The target was a ligand-binding SRPBCC domain-containing protein from Bacteroidota.

Target sequence: MAPFKHVHRGFNKELFEYMMPPFSLARLVRYEGQGPGDIVEIKFNLPFLGYWTVIIKEAWLSHREYGFVDRGLRVPFGIRYWKHIHRVVARNNDSTFIVDDIEYETSWKVLDFILFFPLFMVFYPRKFQYQSYFKKLKKS

Starting minibinder sequence: MEEKRRSITIYFDYVLNSDGEVYLYVYARVTDEDGDTEPFIVFAFDEGEFDLEELEKLIEESLQ

This is the structural model for those sequences.
Amino acid sequence: MAPFKHVHRGFNKELFEYMMPPFSLARLVRYEGQGPGDIVEIKFNLPFLGYWTVIIKEAWLSHREYGFVDRGLRVPFGIRYWKHIHRVVARNNDSTFIVDDIEYETSWKVLDFILFFPLFMVFYPRKFQYQSYFKKLKKS
Amino acid sequence: MEEKRRSITIYFDYVLNSDGEVYLYVYARVTDEDGDTEPFIVFAFDEGEFDLEELEKLIEESLQ
């Protein structure tokens, strides 16, 4: 059972820590919150990646949707522009959409294509992570 | 001249159903320097679990 209120309540720091990749490949080192002006930072345990730092620019909440937008402050891989819209959207009384809408630009067309694959590898496992996390959260 | 930016948008849509299962649809598009978009990857891992009309509406909202 996944109504909007249940999914929204769990869409917080604990969820994002839960979704960090295994083997200490990345960890959440700074999390000020999900409201405008908040900084969120991830450290990668890979020498050429370093840090991924974003700032929350917008956030909204209605009876059927919660969302916030982050923008890249420091993003590796030659990414020149990074915008990530997070949305939790009511679908019906018992189900919910979670949306990760990612927009990026690099200086090189080939790199744009190449980056799709690691980004996919980050977000594909979230299918299973959301499933297990929200099943555990059902009592709140 | 100043319209020389191209961007990639990747849209990951996770449907959390009432029975606790999660379904994934992925859509990616390229926006060229003139603002025109064209898809370059579209696929669904659980295609039979999506209402296409719902998904198109949600994608339209995300694409601005």

All structures and outcomes described here were computed predictions, not laboratory measurements.

With V22T and E61L, predicted binding remained about level with the starting design, which stayed the parent. In binder strand 2, T22 kept the backbone hydrogen bonds to target K127 and Q131 but lost packing against Y130. In the binder helix, L61 gave up a salt bridge to target R87, suggesting that this ion pair was dispensable.

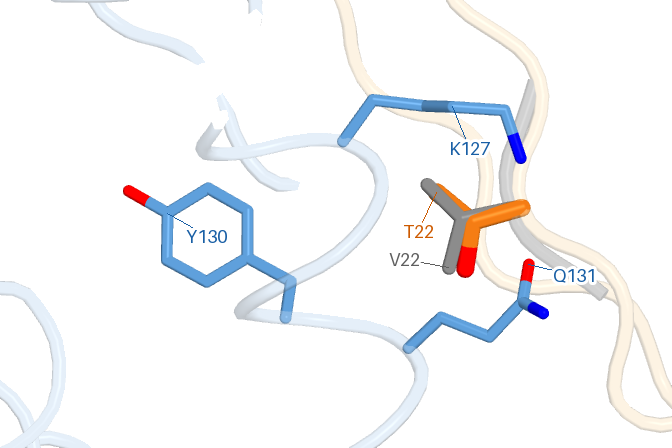
V22T beside target K127, Y130 and Q131, with the old side chain gray, the new one orange and target residues blue. Only one of the repeated predictions is pictured each time, with dashes for its possible hydrogen bonds; the description keeps to bonds found in a majority of the models.

In the presence of E61Q, modelled binding appeared unaffected, and the parent was kept. Glutamine replaced the salt bridge to target R87 with a hydrogen bond, again suggesting that no charge was needed here.

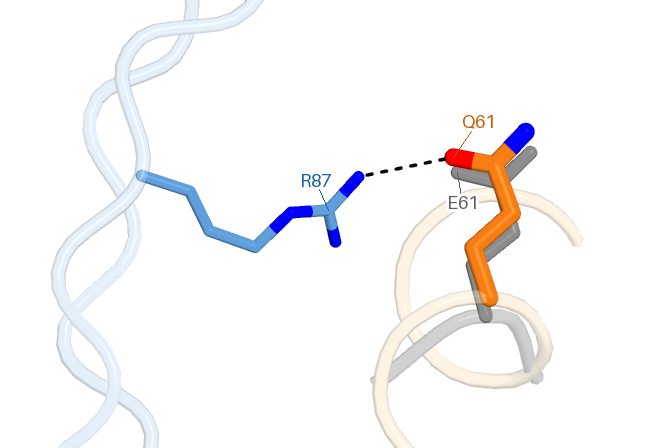
E61Q beside target R87.

Q64D left predicted affinity essentially unchanged and was not retained. Neither residue made a stable target contact from the binder's C-terminus.

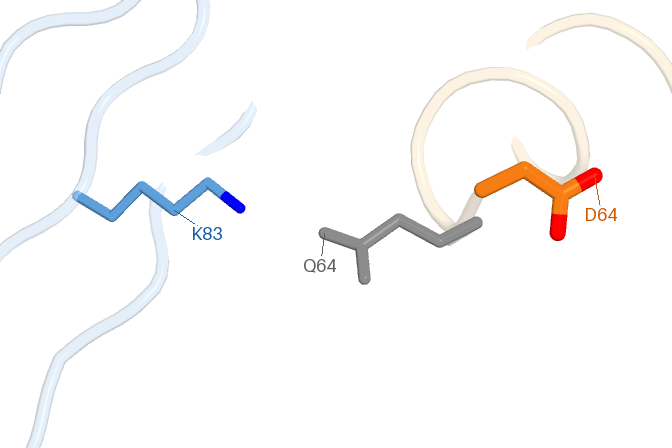
Q64D with target K83.

Together, E54K and Q64R had a neutral influence on predicted binding and were set aside. Reversing the charge at binder helix position 54 removed a salt bridge to target R91 and packing against F97, while position 64 remained unengaged. The binder's D46 also lost its salt bridge to target K127, so neither ion pair seemed essential.

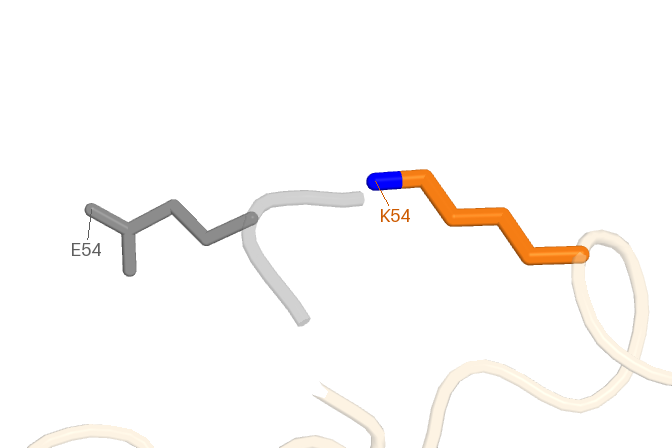
E54K, with the old binder superimposed on the new pose and no target residue near enough to draw.

S7I seemed neutral for predicted binding and was not adopted. At the start of binder strand 1, serine had hydrogen-bonded to target E103. Isoleucine lost that bond but lay against both E103 and target Y81, possibly an even exchange.

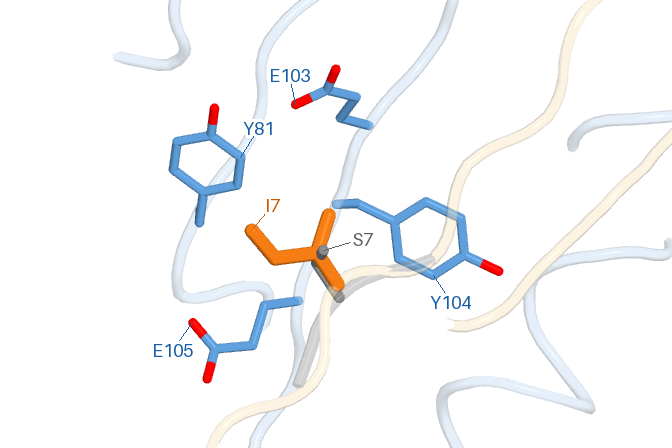
S7I with target Y81, E103, Y104 and E105.

With L16R and D19E, predicted binding deteriorated sharply, and the variant was rejected. No reliable complex was obtained. In the parent, L16 of strand 1 had nestled among target A2, V7, I98 and F134, whereas loop residue D19 had no lasting contact. A charge in that nonpolar pocket was the likelier cause, although the mutations were not separated.

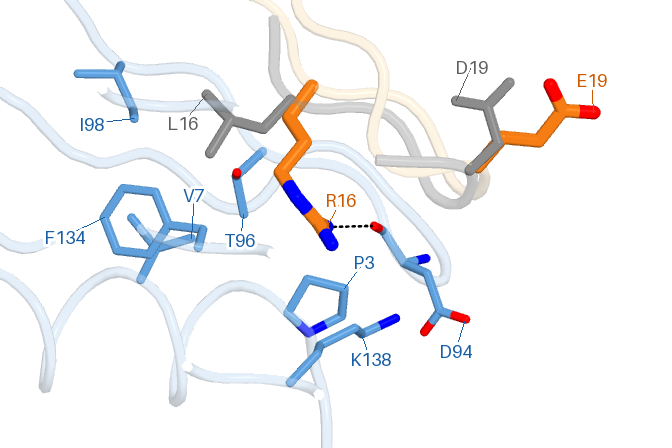
L16R and D19E with target V7, D94, T96, I98 and F134.

In the presence of D13V, modelled binding appeared enhanced, and this variant became the parent. Midway along binder strand 1, aspartate had rested against target F97, while valine contacted target V99. Valine probably suited this nonpolar surface better than a carboxylate, and its branched side chain also favors strand geometry.

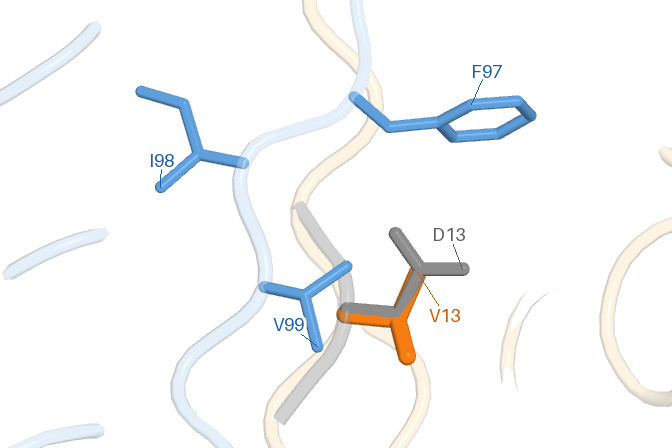
D13V with target F97, I98 and V99.

Combining Y11I, F12Y, Y14R and S18W greatly lowered predicted affinity, and none was kept. The binder could no longer be placed with confidence. Its F12 had packed against target I102, F120 and F123, and its Y14 against I98, R126, K127 and Y130, while its Y11 and S18 had met target D101 and D94, respectively. Disrupted aromatic packing along strand 1 was a plausible explanation, but no single mutation could be blamed.

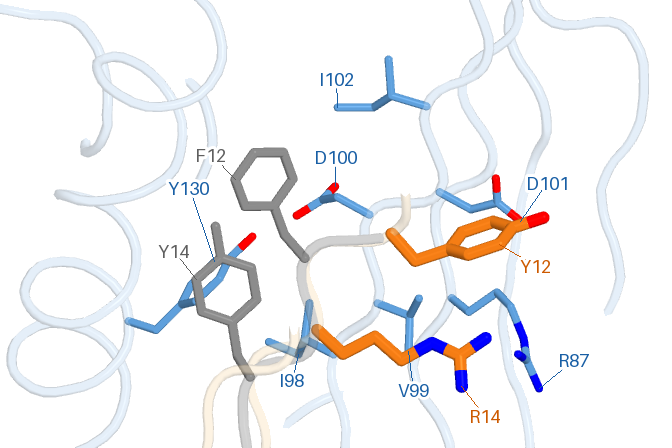
Y14R and F12Y, superimposed on the earlier design's pose, with target I98, D100, I102 and Y130.

As a group, Y11F, D19K, E21N and V26L favored predicted binding and were carried forward. In binder strand 2, L26 packed against target F120, which the shorter valine had only grazed. Binder F11 kept the contact with target D101, while K19 and N21 lay at the fringe near target K135. Fuller nonpolar packing may have helped, as may a new salt bridge from binder R6 to target E105, but the contributions were unresolved.

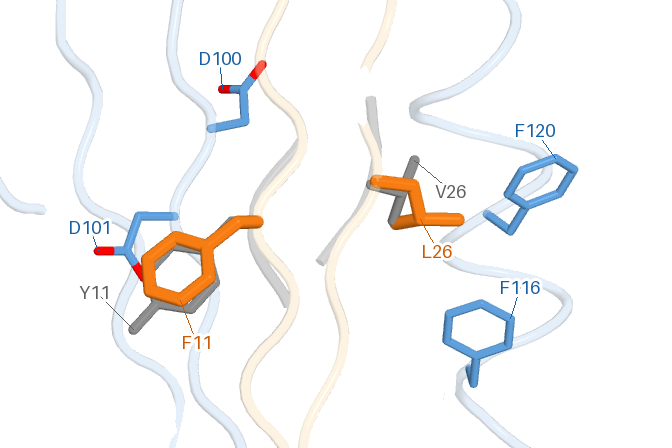
Y11F and V26L with target D100, D101, F116 and F120.

G20L seemed to make little difference to predicted binding and was not retained. The new leucine in binder strand 2 reached target H6, F134, K135 and K138, where glycine had made only marginal contact. The contacts did not explain why this added packing brought no gain.

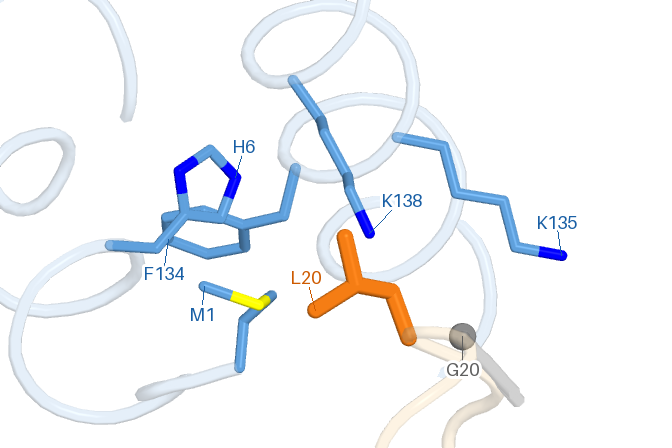
G20L with target H6, F134, K135 and K138.

With L16F, L24A, L26H and D46N, predicted binding fell far below that of the parent, which was kept. Binder F16 exchanged target A2 and I98 for H6 and V7, and A24 in strand 2 no longer reached target Y124. Binder H26 set a polar ring against target F120, and loop residue N46 lacked the salt bridge to target K127. A poorer nonpolar fit at several sites probably added up.

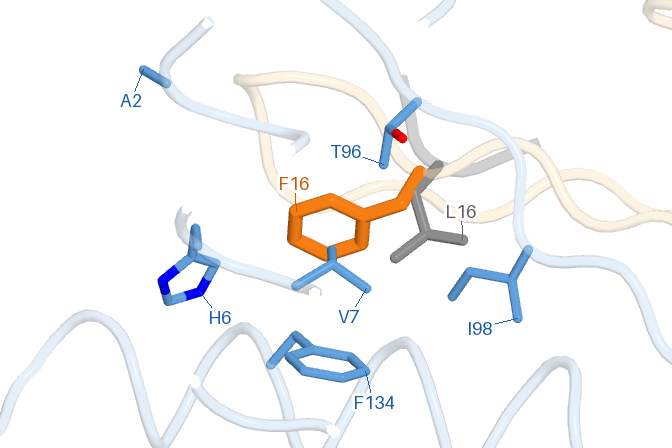
L16F with target A2, H6, V7, I98 and F134.

In the presence of R5N, I10M, Y14E and D46N, modelled binding appeared diminished, and the set was dropped. Binder E14 kept its backbone pairing but lost most of tyrosine's packing and its hydrogen bond to the target F123 backbone. It also brought a negative charge near target D100, making it the likeliest cause. Elsewhere in the binder, N5 remained peripheral, M10 preserved the earlier packing, and N46 hydrogen-bonded to target K127.

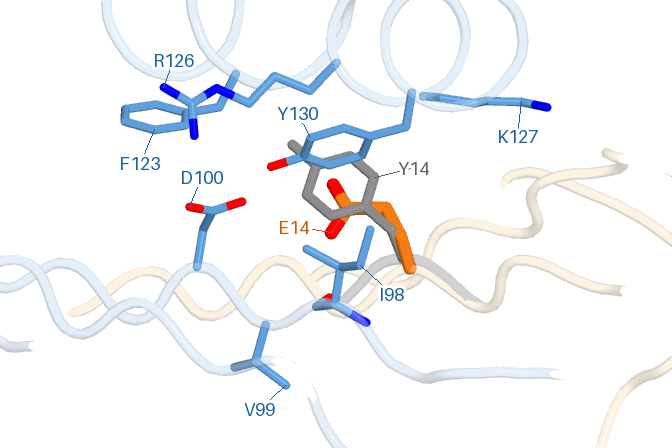
Y14E with target I98, D100, F123, R126, K127 and Y130.

The reversions F11Y, V13D, K19D and N21E lowered predicted affinity and were discarded. Binder D13 lost valine's contact with target V99, consistent with the earlier benefit of D13V alone. A salt bridge from binder E21 to target K135 did not rescue the combination.

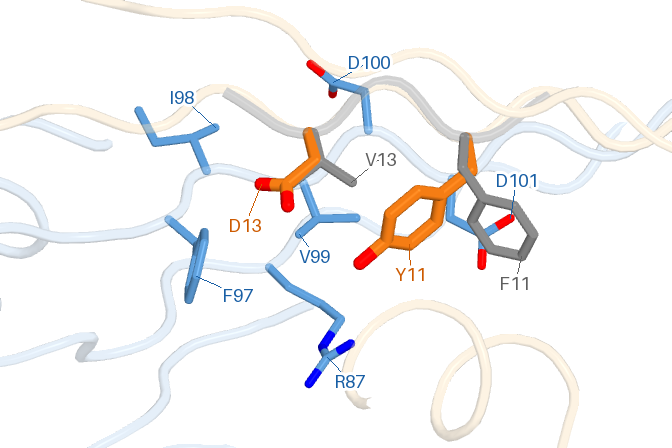
F11Y and V13D with target F97, V99 and D101.

E2R had a neutral influence on predicted binding and was not adopted. Neither charge engaged the target consistently from the binder's N-terminal loop.

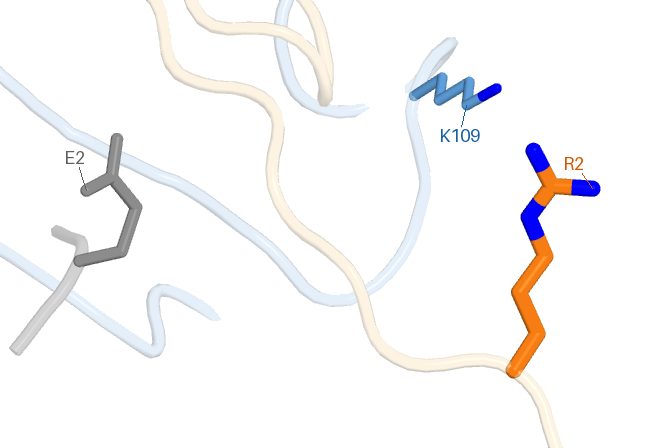
E2R with target K109, the old binder superimposed on the new pose.

R6P, S7G, L24F and L63M together seemed to hurt predicted binding, so the parent stood. Binder P6 lost arginine's salt bridges to target E105 and D112 and its hydrogen bond to the T106 backbone, and binder G7 lost the bond to target E103. These losses at the entry to strand 1 may have outweighed the added contact of binder F24 with target F120. Binder position 63 stayed out of the interface.

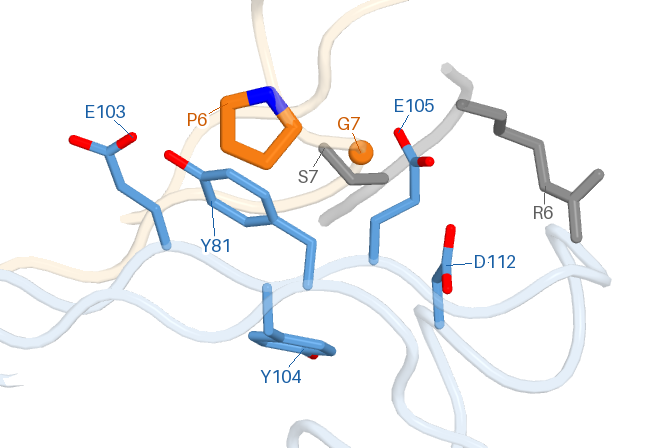
R6P and S7G with target E103, E105 and D112, the old binder superimposed on the new pose.

With R6Y, I8R, Y14D and S18Y, predicted binding deteriorated severely, and the variant was rejected. No dependable binding mode emerged, so causes could only be inferred from the parent. There, binder I8 had packed against target Y104, D112 and F113, and binder Y14 had lain beside target D100. The variant put charges at both packing sites, removed the salt-bridging R6 and enlarged the loop residue next to target D94.

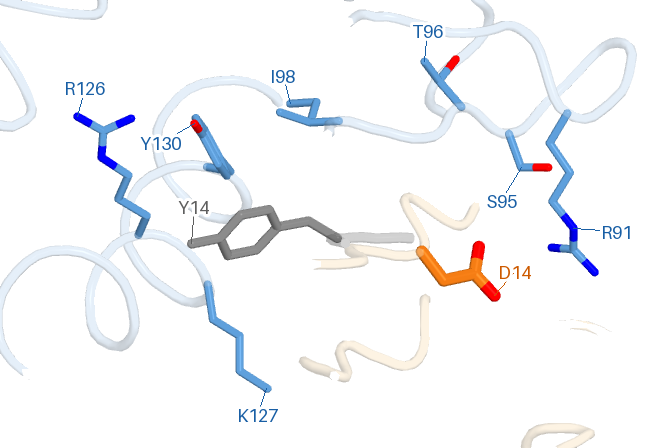
Y14D, superimposed on the earlier design's pose, with target I98, R126, K127 and Y130.

In the presence of L16I and S18K, modelled binding appeared stronger, and both entered the parent. Binder I16 kept leucine's contacts with target A2, I98 and F134 and added V7. Binder K18 retained a backbone hydrogen bond to target M1 and gained one to D94. A branched nonpolar residue and fuller backbone pairing may have secured this end of strand 1, although neither mutation was tested alone.

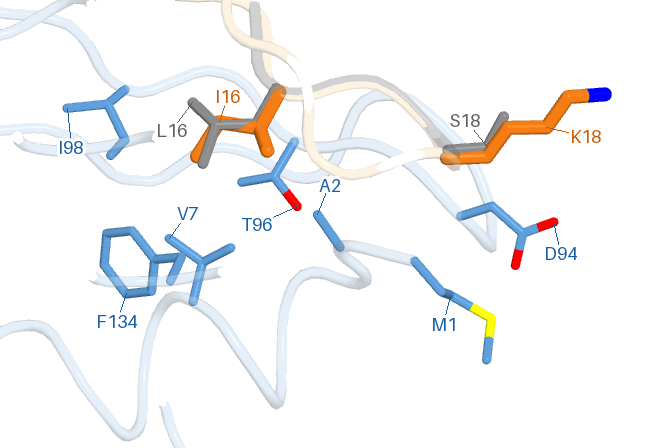
L16I and S18K with target M1, A2, V7, D94, I98 and F134.

N17A with I41R lowered predicted affinity substantially, and neither was retained. Binder position 17 only brushed the target before and after. In strand 3, I41 had packed against target F116, whereas arginine made no stable contact. The V22T and E61L variant had lost that same contact without penalty, so the introduced charge or an effect on the binder's own fold may have mattered more.

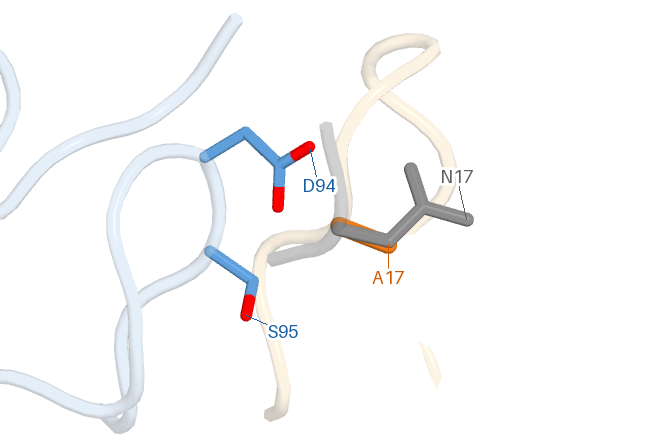
N17A with target D94 and S95.

F12Y paired with K19R disfavored predicted binding and was not carried forward. Binder Y12 still met target I102, F120 and F123, and position 19 still only skimmed target K135, so the contacts did not account for the decline. One possibility was the cost of burying a hydroxyl in a nonpolar pocket.

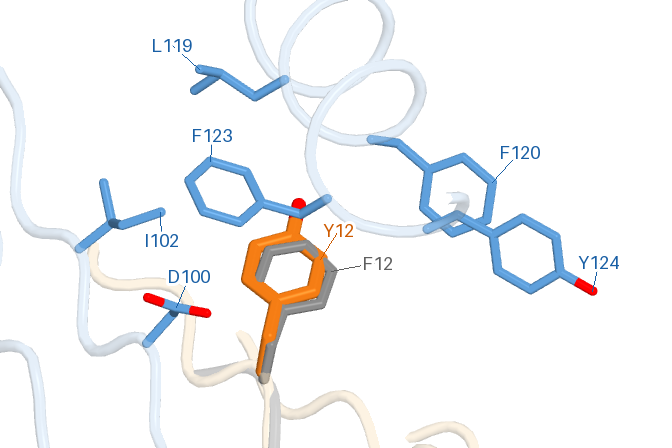
F12Y with target D100, I102, F120 and F123.

The best design carried Y11F, D13V, L16I, S18K, D19K, E21N and V26L. It was predicted to bind far better than the starting design, with a confidently modelled interface.

Final sequence: MEEKRRSITIFFVYVINKKGNVYLYLYARVTDEDGDTEPFIVFAFDEGEFDLEELEKLIEESLQ

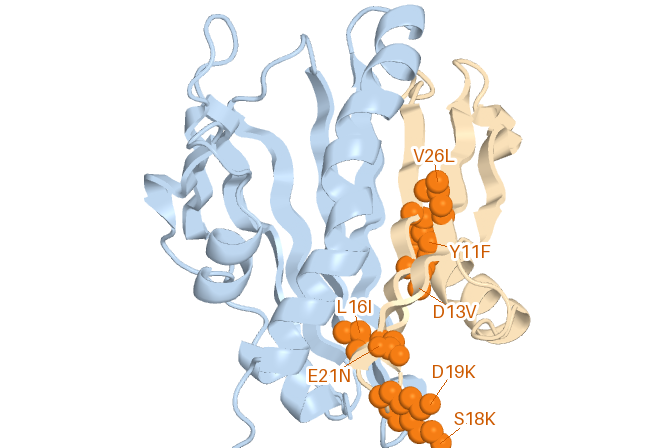
The final complex, with the target pale blue, the binder pale orange and side chains that differ from the start as orange spheres.

Overall, the predictions favored a binder whose strand 1 paired with the target backbone from T96 to Y104 and presented nonpolar or aromatic side chains at I8, I10, F12, Y14 and I16. The clearest single preference was for valine over aspartate at binder position 13, facing target F97 and V99. Grouped mutations further supported phenylalanine at binder position 12, tyrosine at 14, isoleucine at 16 alongside lysine at 18, and arginine at 6 near target E105 and D112. They also favored aliphatic residues at binder positions 24, 26 and 41, covering target Y124, F120 and F116, respectively.

The predictions disfavored variants with charges at binder positions 8, 14, 16 or 41, or with added polarity at 12 or 26. Changes at the binder's termini, extra bulk at position 20 and loss of the helix salt bridges at 54 or 61 made little difference to expected binding.